The target was a YlxR family protein from Trueperella: MSTTSSRAPNRQRTCIGCGGVVHADQLLRIAVKDGVAFPDSDCVAGGRGAWVHPAADCVKLALRKRSFNRAFRGEVNTEPVQAWLDTIAVGIQPER

The starting binder was a nanobody, numbered sequentially along its chain: QVQLVESGGGLVQAGDSLRVSCAGSGFGFRFSVLGWFRQAPGKEREFVASINIEGKTEYADSVRGRFTISRDNAESMMYLQMNSLKPEDTAVYYCAALVPLGPRSSPSGLKLYWGQGTQVTVSS

Here is the predicted structure of the unmutated complex.
């Protein structure tokens, strides 16, 4: 029997990459401040959030489709999201 | 507050196995790239193993085939299973996490955190 009763009754979010609806704890929050979109993995930045699977395919799709521009209703700098995407591919390699 | 706490180190004989653990708290563990590094006396800290958020692993050549990194996102734990230990594996082992926190943490929005280390000693 599932013990998934939580404090918040609707904890689902839509991944802006693939469109899948899943529990929010499966997704990375992306926040925006001063036109810059960035990972907000501890959910402290405030403001409107966008949510994406922590997977290269979903992040790439969101970037390719300009989903962050749509979600935040304007041009956003996604360099911090790209930097995080790059770590998905290669991991921690201090000599690289 | 981000914390990484290693445990499970100790003194073992060459050929033995040992598992070290890293408990993470205060950050989005499942969204972070994790790794193990080690530092022997008088040497620079060196890469041992990493595991990304999709579960892809990388190993230093010196440990490939003997060590296995794993992660348990539900418990916020990372592990390093070390088999066929050799005296040259003697070192302080550090867990590391590359955490996506946004520009308040660094210009790239990613910050690298280290644990305090756990000693592994392999006697011949």
């Amino acid at each position: 029997m599932s013990t998934t009763s939580s404090r918040a009754p609707n904890r689902q979010r839509t991944c802006i990459g693939c469109g899948g609806v899943v529990h929010a704890d499966q997704l990375l929050r992306i926040a925006v401040k001063d036109g810059v979109a960035f990972p907000d993995s501890d959910c402290v930045a405030g403001g409107r959030g966008a949510w994406v699977h922590p997977a290269a395919d979903c992040v790439k799709l969101a970037l390719r489709k300009r989903s962050f521009n749509r979600a935040f209703r304007g041009e956003v700098n996604t360099e911090p999201v790209q930097a995080w995407l790059d770590t998905i591919a290669v991991g921690i390699q201090p000599e690289r | 507050q981000v914390q990484l706490v290693e445990s499970g180190g100790g003194l073992v004989q060459a050929g033995d196995s040992l598992r070290v653990s890293c408990a993470g708290s205060g950050f989005g563990f499942r969204f972070s790239v994790l790794g193990w590094f080690r530092q022997a006396p008088g040497k620079e800290r060196e890469f041992v193993a990493s595991i990304n958020i999709e579960g892809k692993t990388e190993y230093a050549d010196s440990v490939r085939g003997r060590f296995t990194i794993s992660r348990d996102n539900a418990e916020s734990m990372m592990y390093l299973q070390m088999n066929s230990l050799k005296p040259e594996d003697t070192a302080v082992y550090y867990c590391a996490a590359l955490v996506p926190l946004g520009p308040r943490s660094s210009p790239s929005g990613l910050k690298l955190y280290w644990g305090q280390g756990t000693q592994v000693t392999v006697s011949s």

All structures and binding effects described here came from computation, and none was measured.

F31W made the binder far less likely to bind, by the model. In the starting design, the initial reference, CDR1's Phe31 lay against the target's Leu27, Leu28, Ser41 and Pro54, and its backbone hydrogen-bonded to the target's Trp84. Such a largely nonpolar patch suits a phenyl ring. The bulkier tryptophan may have strained the fit, though the model could not place this design reliably.

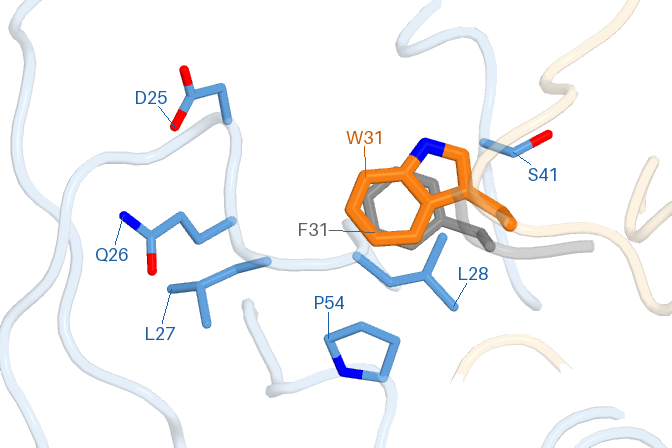
F31W near the target's Leu27, Leu28 and Pro54, with the old side chain gray, the new one orange and target residues blue. Here and below, any dashes link polar atoms that lie close in one sampled model; a bond that most other predictions lack is treated as absent in the text.

With F31L, the model judged binding less likely. Leucine is hydrophobic too, but smaller and not flat, so it may have covered the same patch less well. No dependable complex emerged to confirm this.

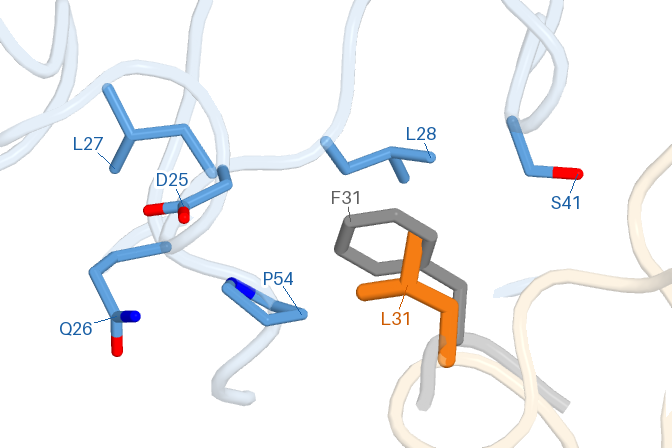
F31L beside the target's Leu27, Leu28, Ser41 and Pro54.

P100Y sharply lowered the predicted likelihood of binding. Pro100, in CDR3, had nestled against the target's Pro39, Ser41 and Trp84 while its backbone hydrogen-bonded with Ser41. Tyrosine adds bulk and removes proline's restraint on the backbone; either could explain why the binder's position became uncertain.

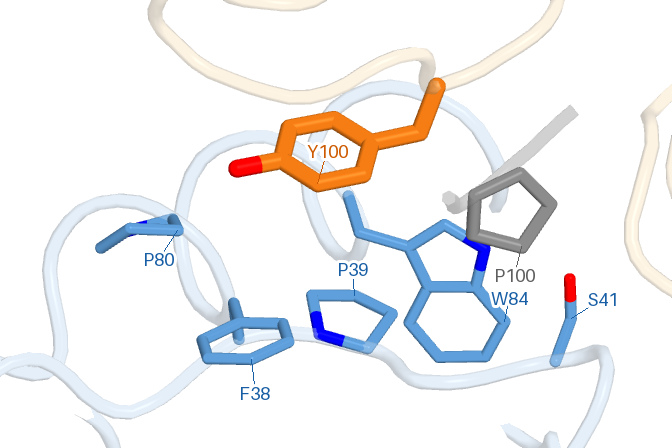
P100Y among the target's Pro39, Ser41 and Trp84.

The F31Y design was less likely to bind, by the model, and its placement was unresolved. Tyrosine adds only a hydroxyl to the binder's Phe31, which suggested that the patch around the target's Leu27 and Leu28 offered that group little room or no polar partner.

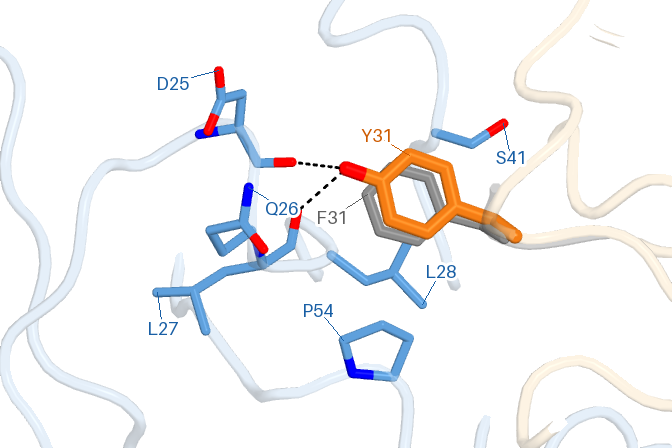
F31Y with the target's Leu27, Leu28 and Pro54.

L101S reduced the modelled chance of binding and left no trustworthy complex. The binder's Leu101 had only grazed the target's Pro39, Ser41 and Asp42, so direct contacts explained little. Leucine may have helped to shape CDR3.

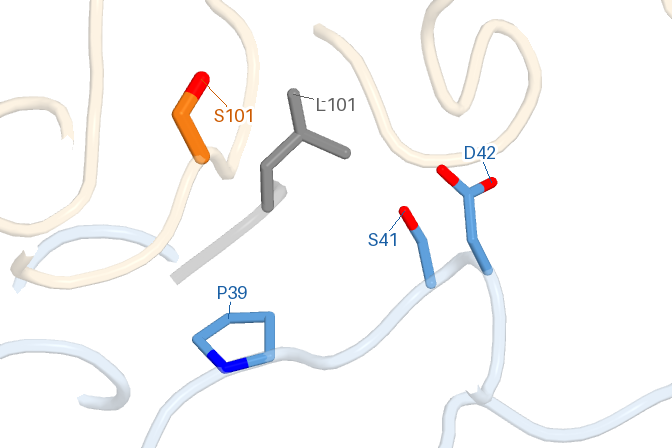
L101S near the target's Pro39, Ser41 and Asp42.

For F31E+E58L+G102Q, binding became far less likely in the model, which found no convincing arrangement. The binder's Phe31 had covered nonpolar surface where a charge would be costly to bury, its Gly102 had made a backbone hydrogen bond with the target's Pro39, and its Glu58 had merely brushed the target's Gln93. The blame could not be apportioned.

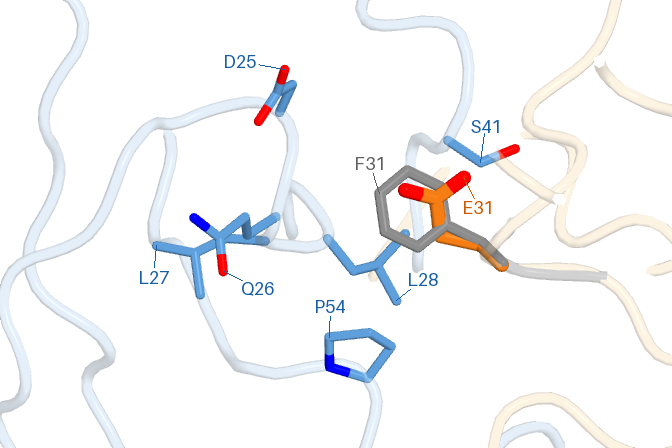
F31E, with the variant laid onto the earlier design's pose, near the target's Leu27, Leu28 and Pro54.

S50W left the predicted likelihood of binding about the same. CDR2's Ser50 had scarcely reached the target's Gly91 and Ile92, whereas tryptophan rested on Val90 and Gly91. The added contact brought no evident benefit, and the substitution was not kept.

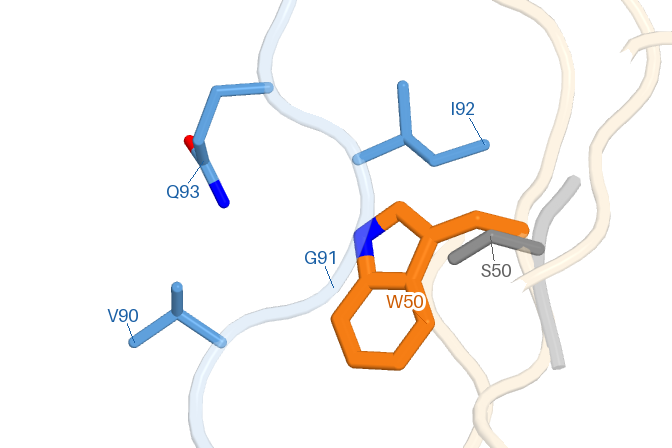
S50W beside the target's Val90, Gly91 and Ile92.

V33A+I53V+L112Q was more likely to bind, by the model, and became the reference. The binder's Ala33 kept valine's contacts with the target's Gly91 and Ile92 but gave up Thr87. Its Val53 kept isoleucine's contacts with the target's Pro54 and Ile88 but gave up Trp84. Its Gln112 leaned on the target's Ile92, which leucine had hardly touched, while framework Phe37 moved from Ile92 to Gln93. Smaller side chains may have eased the fit, but no substitution was tested alone.

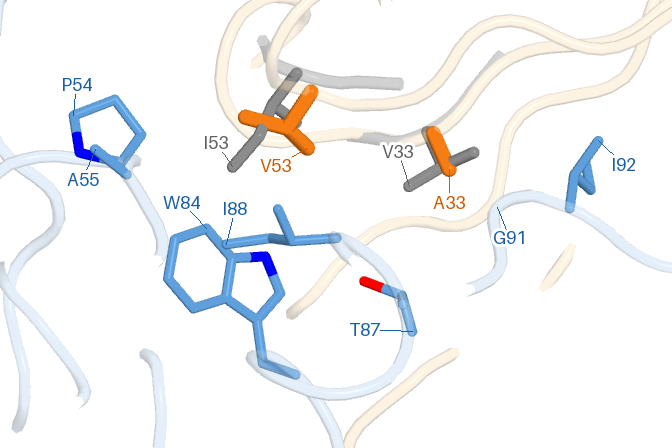
I53V and V33A with the target's Pro54, Trp84, Thr87, Ile88 and Ile92.

The model rated F31L+G35V+G102D far less likely to bind and could not settle on a complex. Leucine at binder position 31 had already fared poorly alone. The other substitutions put side chains on the binder's Gly35, just touching the target's Ile92, and Gly102, bonded to the target's Pro39. Either might have added strain.

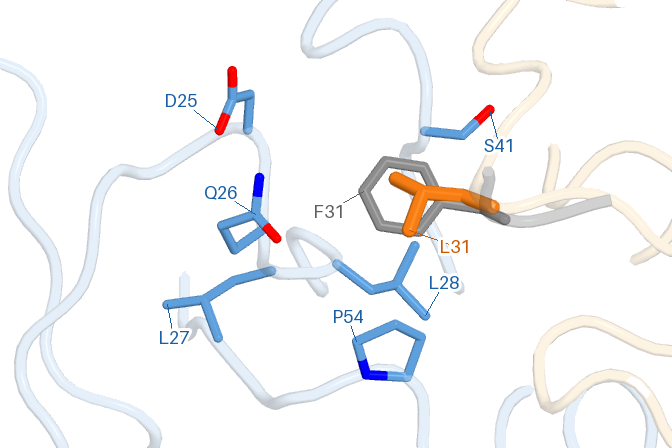
F31L near the target's Gln26, Leu27, Leu28 and Pro54.

L101I made binding less likely, by the model. Isoleucine retained only leucine's faint contact with the target's Pro39. The neighboring binder residue, Pro100, lost its packing and backbone-to-backbone hydrogen bond with the target's Ser41. Branching close to the main chain may have distorted the loop, again suggesting a structural role for leucine.

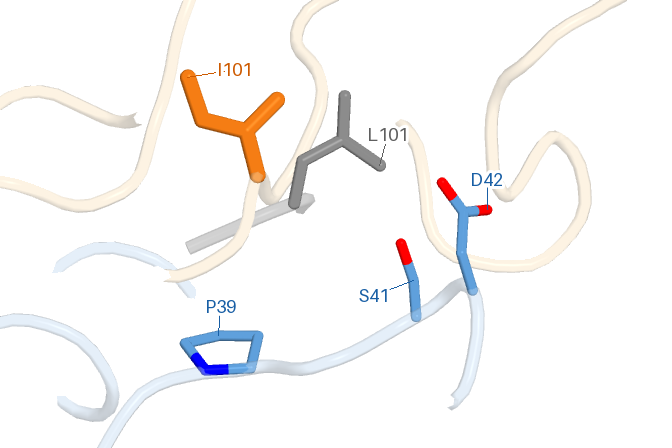
L101I beside the target's Pro39, Ser41 and Asp42.

R30K+K56R+P103L made no appreciable difference to the modelled chance of binding. The binder's Lys30 hydrogen-bonded to the backbone of the target's Asp25, which arginine only skimmed in the reference, and position 56 stayed marginal. Its Leu103 extended proline's contact with the target's Phe38 to Val36 and Pro80. However, the binder's Pro100 stopped packing against the target's Ser41, perhaps offsetting these gains, and the reference stood.

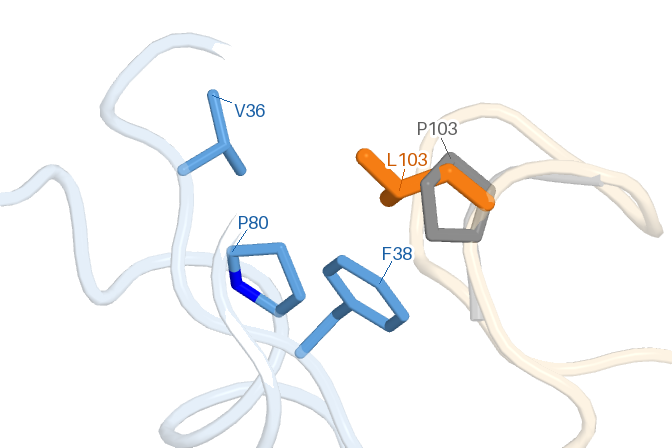
P103L with the target's Val36, Phe38 and Pro80.

G28L+A96S+A97L came out less likely to bind in the model. Before and after, binder position 28 only grazed the target's Ser41, and positions 96 and 97 its Ile92. The binder's Gln112 lost Ile92, while its Phe37 regained that residue and its Leu101 met the target's Asp42. These exchanges offered no clear explanation.

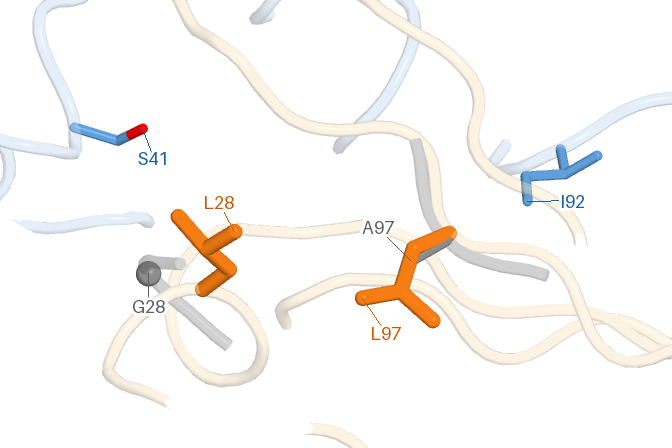
G28L and A97L near the target's Ser41 and Ile92.

F31W, now made on the updated reference, lowered the predicted chance of binding. Tryptophan reproduced phenylalanine's contacts, including the backbone hydrogen bond to the target's Trp84. Yet the binder's Pro100 and Gly102 lost their backbone-to-backbone hydrogen bonds with the target's Ser41 and Pro39, respectively. The larger ring apparently fitted at the expense of CDR3.

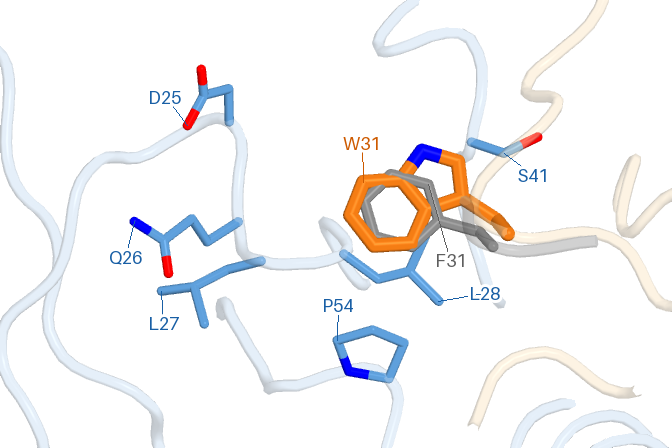
F31W among the target's Gln26, Leu27, Leu28, Ser41 and Pro54.

With E54W, the binder was more likely to bind, by the model, and this design became the reference. CDR2's Glu54 had touched the target's Ala55 and Ile88 and hydrogen-bonded to the backbone of Ala56. Tryptophan instead lay on Ala56 and Leu85 and bonded to the Leu85 backbone. An indole offers both a broad nonpolar face and a hydrogen-bond donor, which plausibly suited this surface better than a charge. The whole binder also shifted: its Ala33 traded the target's Gly91 and Ile92 for Thr87, and its Phe37 and Arg45 reached Ile92 and Pro94, respectively.

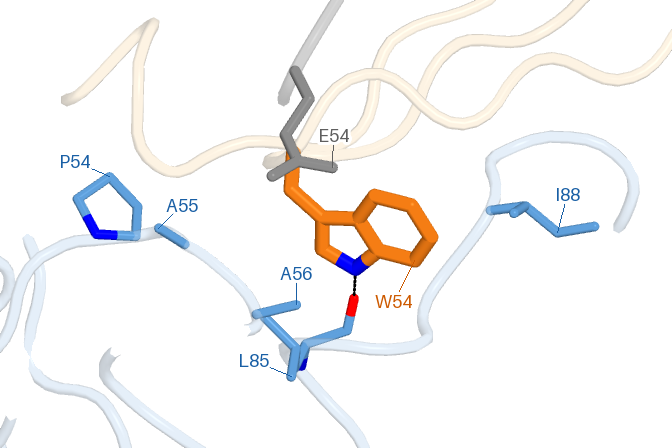
E54W with the target's Ala55, Ala56, Leu85 and Ile88.

L98V raised the modelled likelihood of binding and was carried into the reference. CDR3's Leu98 had contacted the target's Thr87 and Ile92; valine contacted Thr87 and Ala89. The binder's Phe37 moved from Ile92 to Ala89 and Gly91, and its Arg104 regained a salt bridge with the target's Asp42, although its Arg45 and Phe47 lost contacts. The shorter side chain may have let this stretch of the target settle more comfortably.

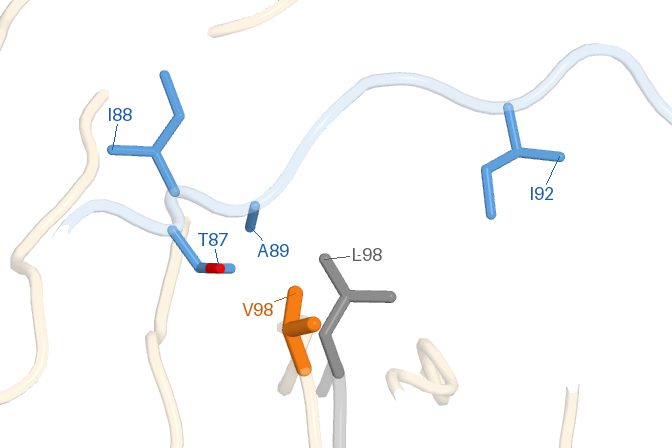
L98V beside the target's Thr87, Ala89 and Ile92.

G102W left the binder far less likely to bind, by the model, with no credible placement. The binder's Gly102 had paired its backbone with the target's Pro39. Every design replacing it had fared badly, and this one isolated the substitution, suggesting that the close approach needed glycine's small size or flexibility.

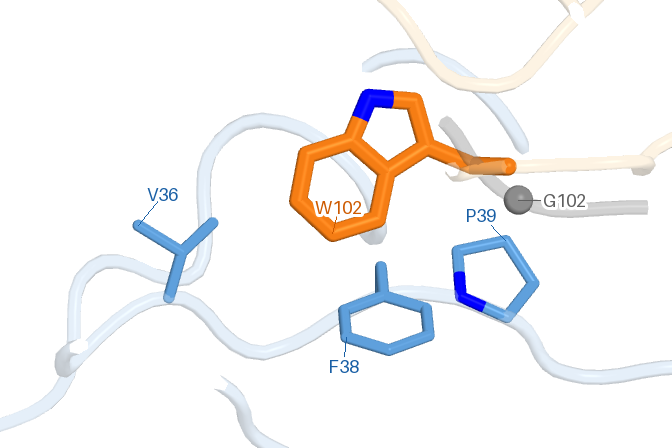
G102W near the target's Val36, Phe38 and Pro39.

Predicted binding became much less likely with P103Y. Tyrosine kept proline's contact with the target's Phe38 and added Lys33. However, the binder's Arg104 lost its salt bridge to the target's Asp42, and its Trp54 lost the hydrogen bond to Leu85. Since leucine had been tolerated here in an earlier combination, the aromatic ring's bulk seemed a likelier cause than the loss of proline.

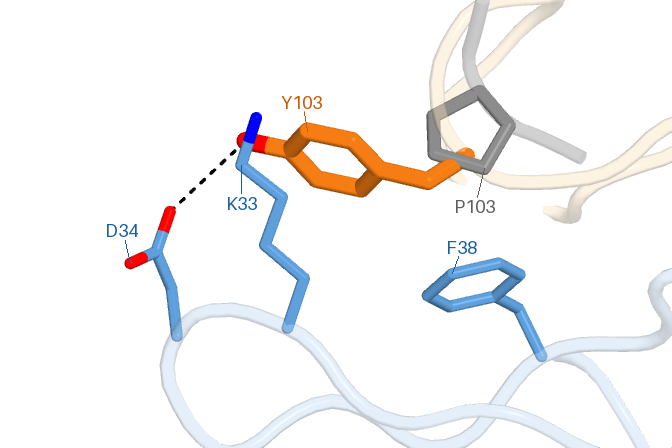
P103Y with the target's Lys33, Asp34 and Phe38.

V53I+W54E+L101R was far less likely to bind, by the model. The two reversions restored the starting CDR2 contacts, giving up those with the target's Leu85. The binder's Arg101 formed a salt bridge with the target's Asp42, where leucine had packed, but its Arg104 lost that same partner, so the bridge merely changed hands. Removing Trp54 probably contributed, given its earlier benefit alone.

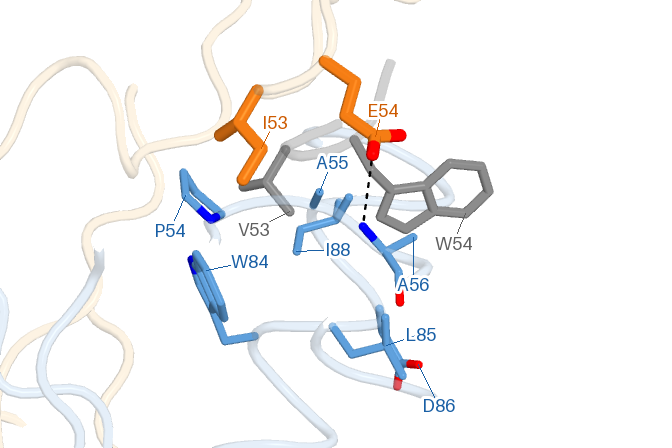
W54E and V53I near the target's Pro54, Ala56, Trp84, Leu85 and Ile88.

A33P caused a large fall in the modelled chance of binding. The binder's Ala33 had sat against the target's Thr87 and Ile88. Proline removes a backbone hydrogen-bond donor and restricts the chain, which may have deformed the end of CDR1, but the prediction was too uncertain to show how.

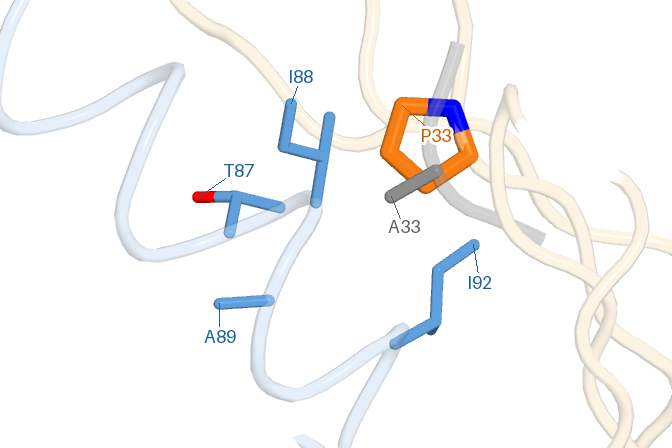
A33P beside the target's Thr87, Ile88 and Ala89.

The best design carried V33A+I53V+E54W+L98V+L112Q. By the model, it was far more likely to bind than the starting nanobody, and its interface was predicted with confidence.

Its sequence was: QVQLVESGGGLVQAGDSLRVSCAGSGFGFRFSALGWFRQAPGKEREFVASINVWGKTEYADSVRGRFTISRDNAESMMYLQMNSLKPEDTAVYYCAAVVPLGPRSSPSGLKQYWGQGTQVTVSS

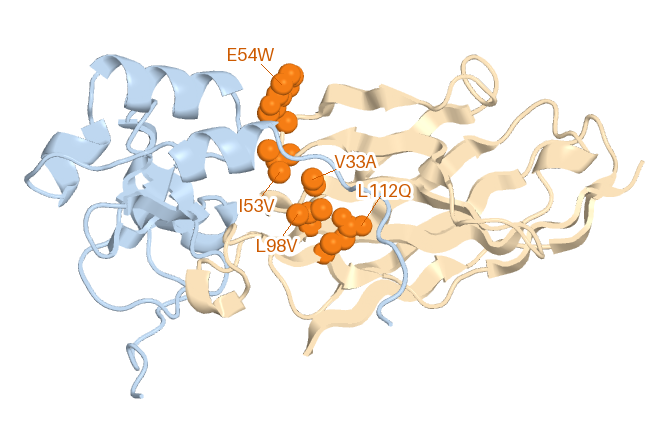
The whole final complex, with the target pale blue, the binder pale orange and side chains differing from the start as orange spheres.

For this target, the predictions favored phenylalanine at binder position 31, covering the target's Leu27, Leu28 and Pro54, and tryptophan at binder position 54, against the target's Ala56 and Leu85. They also favored an undisturbed CDR3: Pro100 and Gly102 for backbone bonds to the target's Ser41 and Pro39, Leu101 between them, a modest nonpolar residue at 103 against the target's Phe38, and Arg104 opposite its Asp42.

Along the target's Trp84 to Gly91, they favored compact nonpolar binder residues, namely Ala33, Val53 and Val98, alongside framework Phe37 and a Gln112 that bonded to the target's Val90 backbone. Of these, only Val98 had its benefit isolated. They disfavored replacing the binder's Phe31, Leu101 or Gly102, placing tyrosine at 100 or 103, and putting proline at 33. Added contact alone was a poor guide, especially when it cost hydrogen bonds or a salt bridge elsewhere.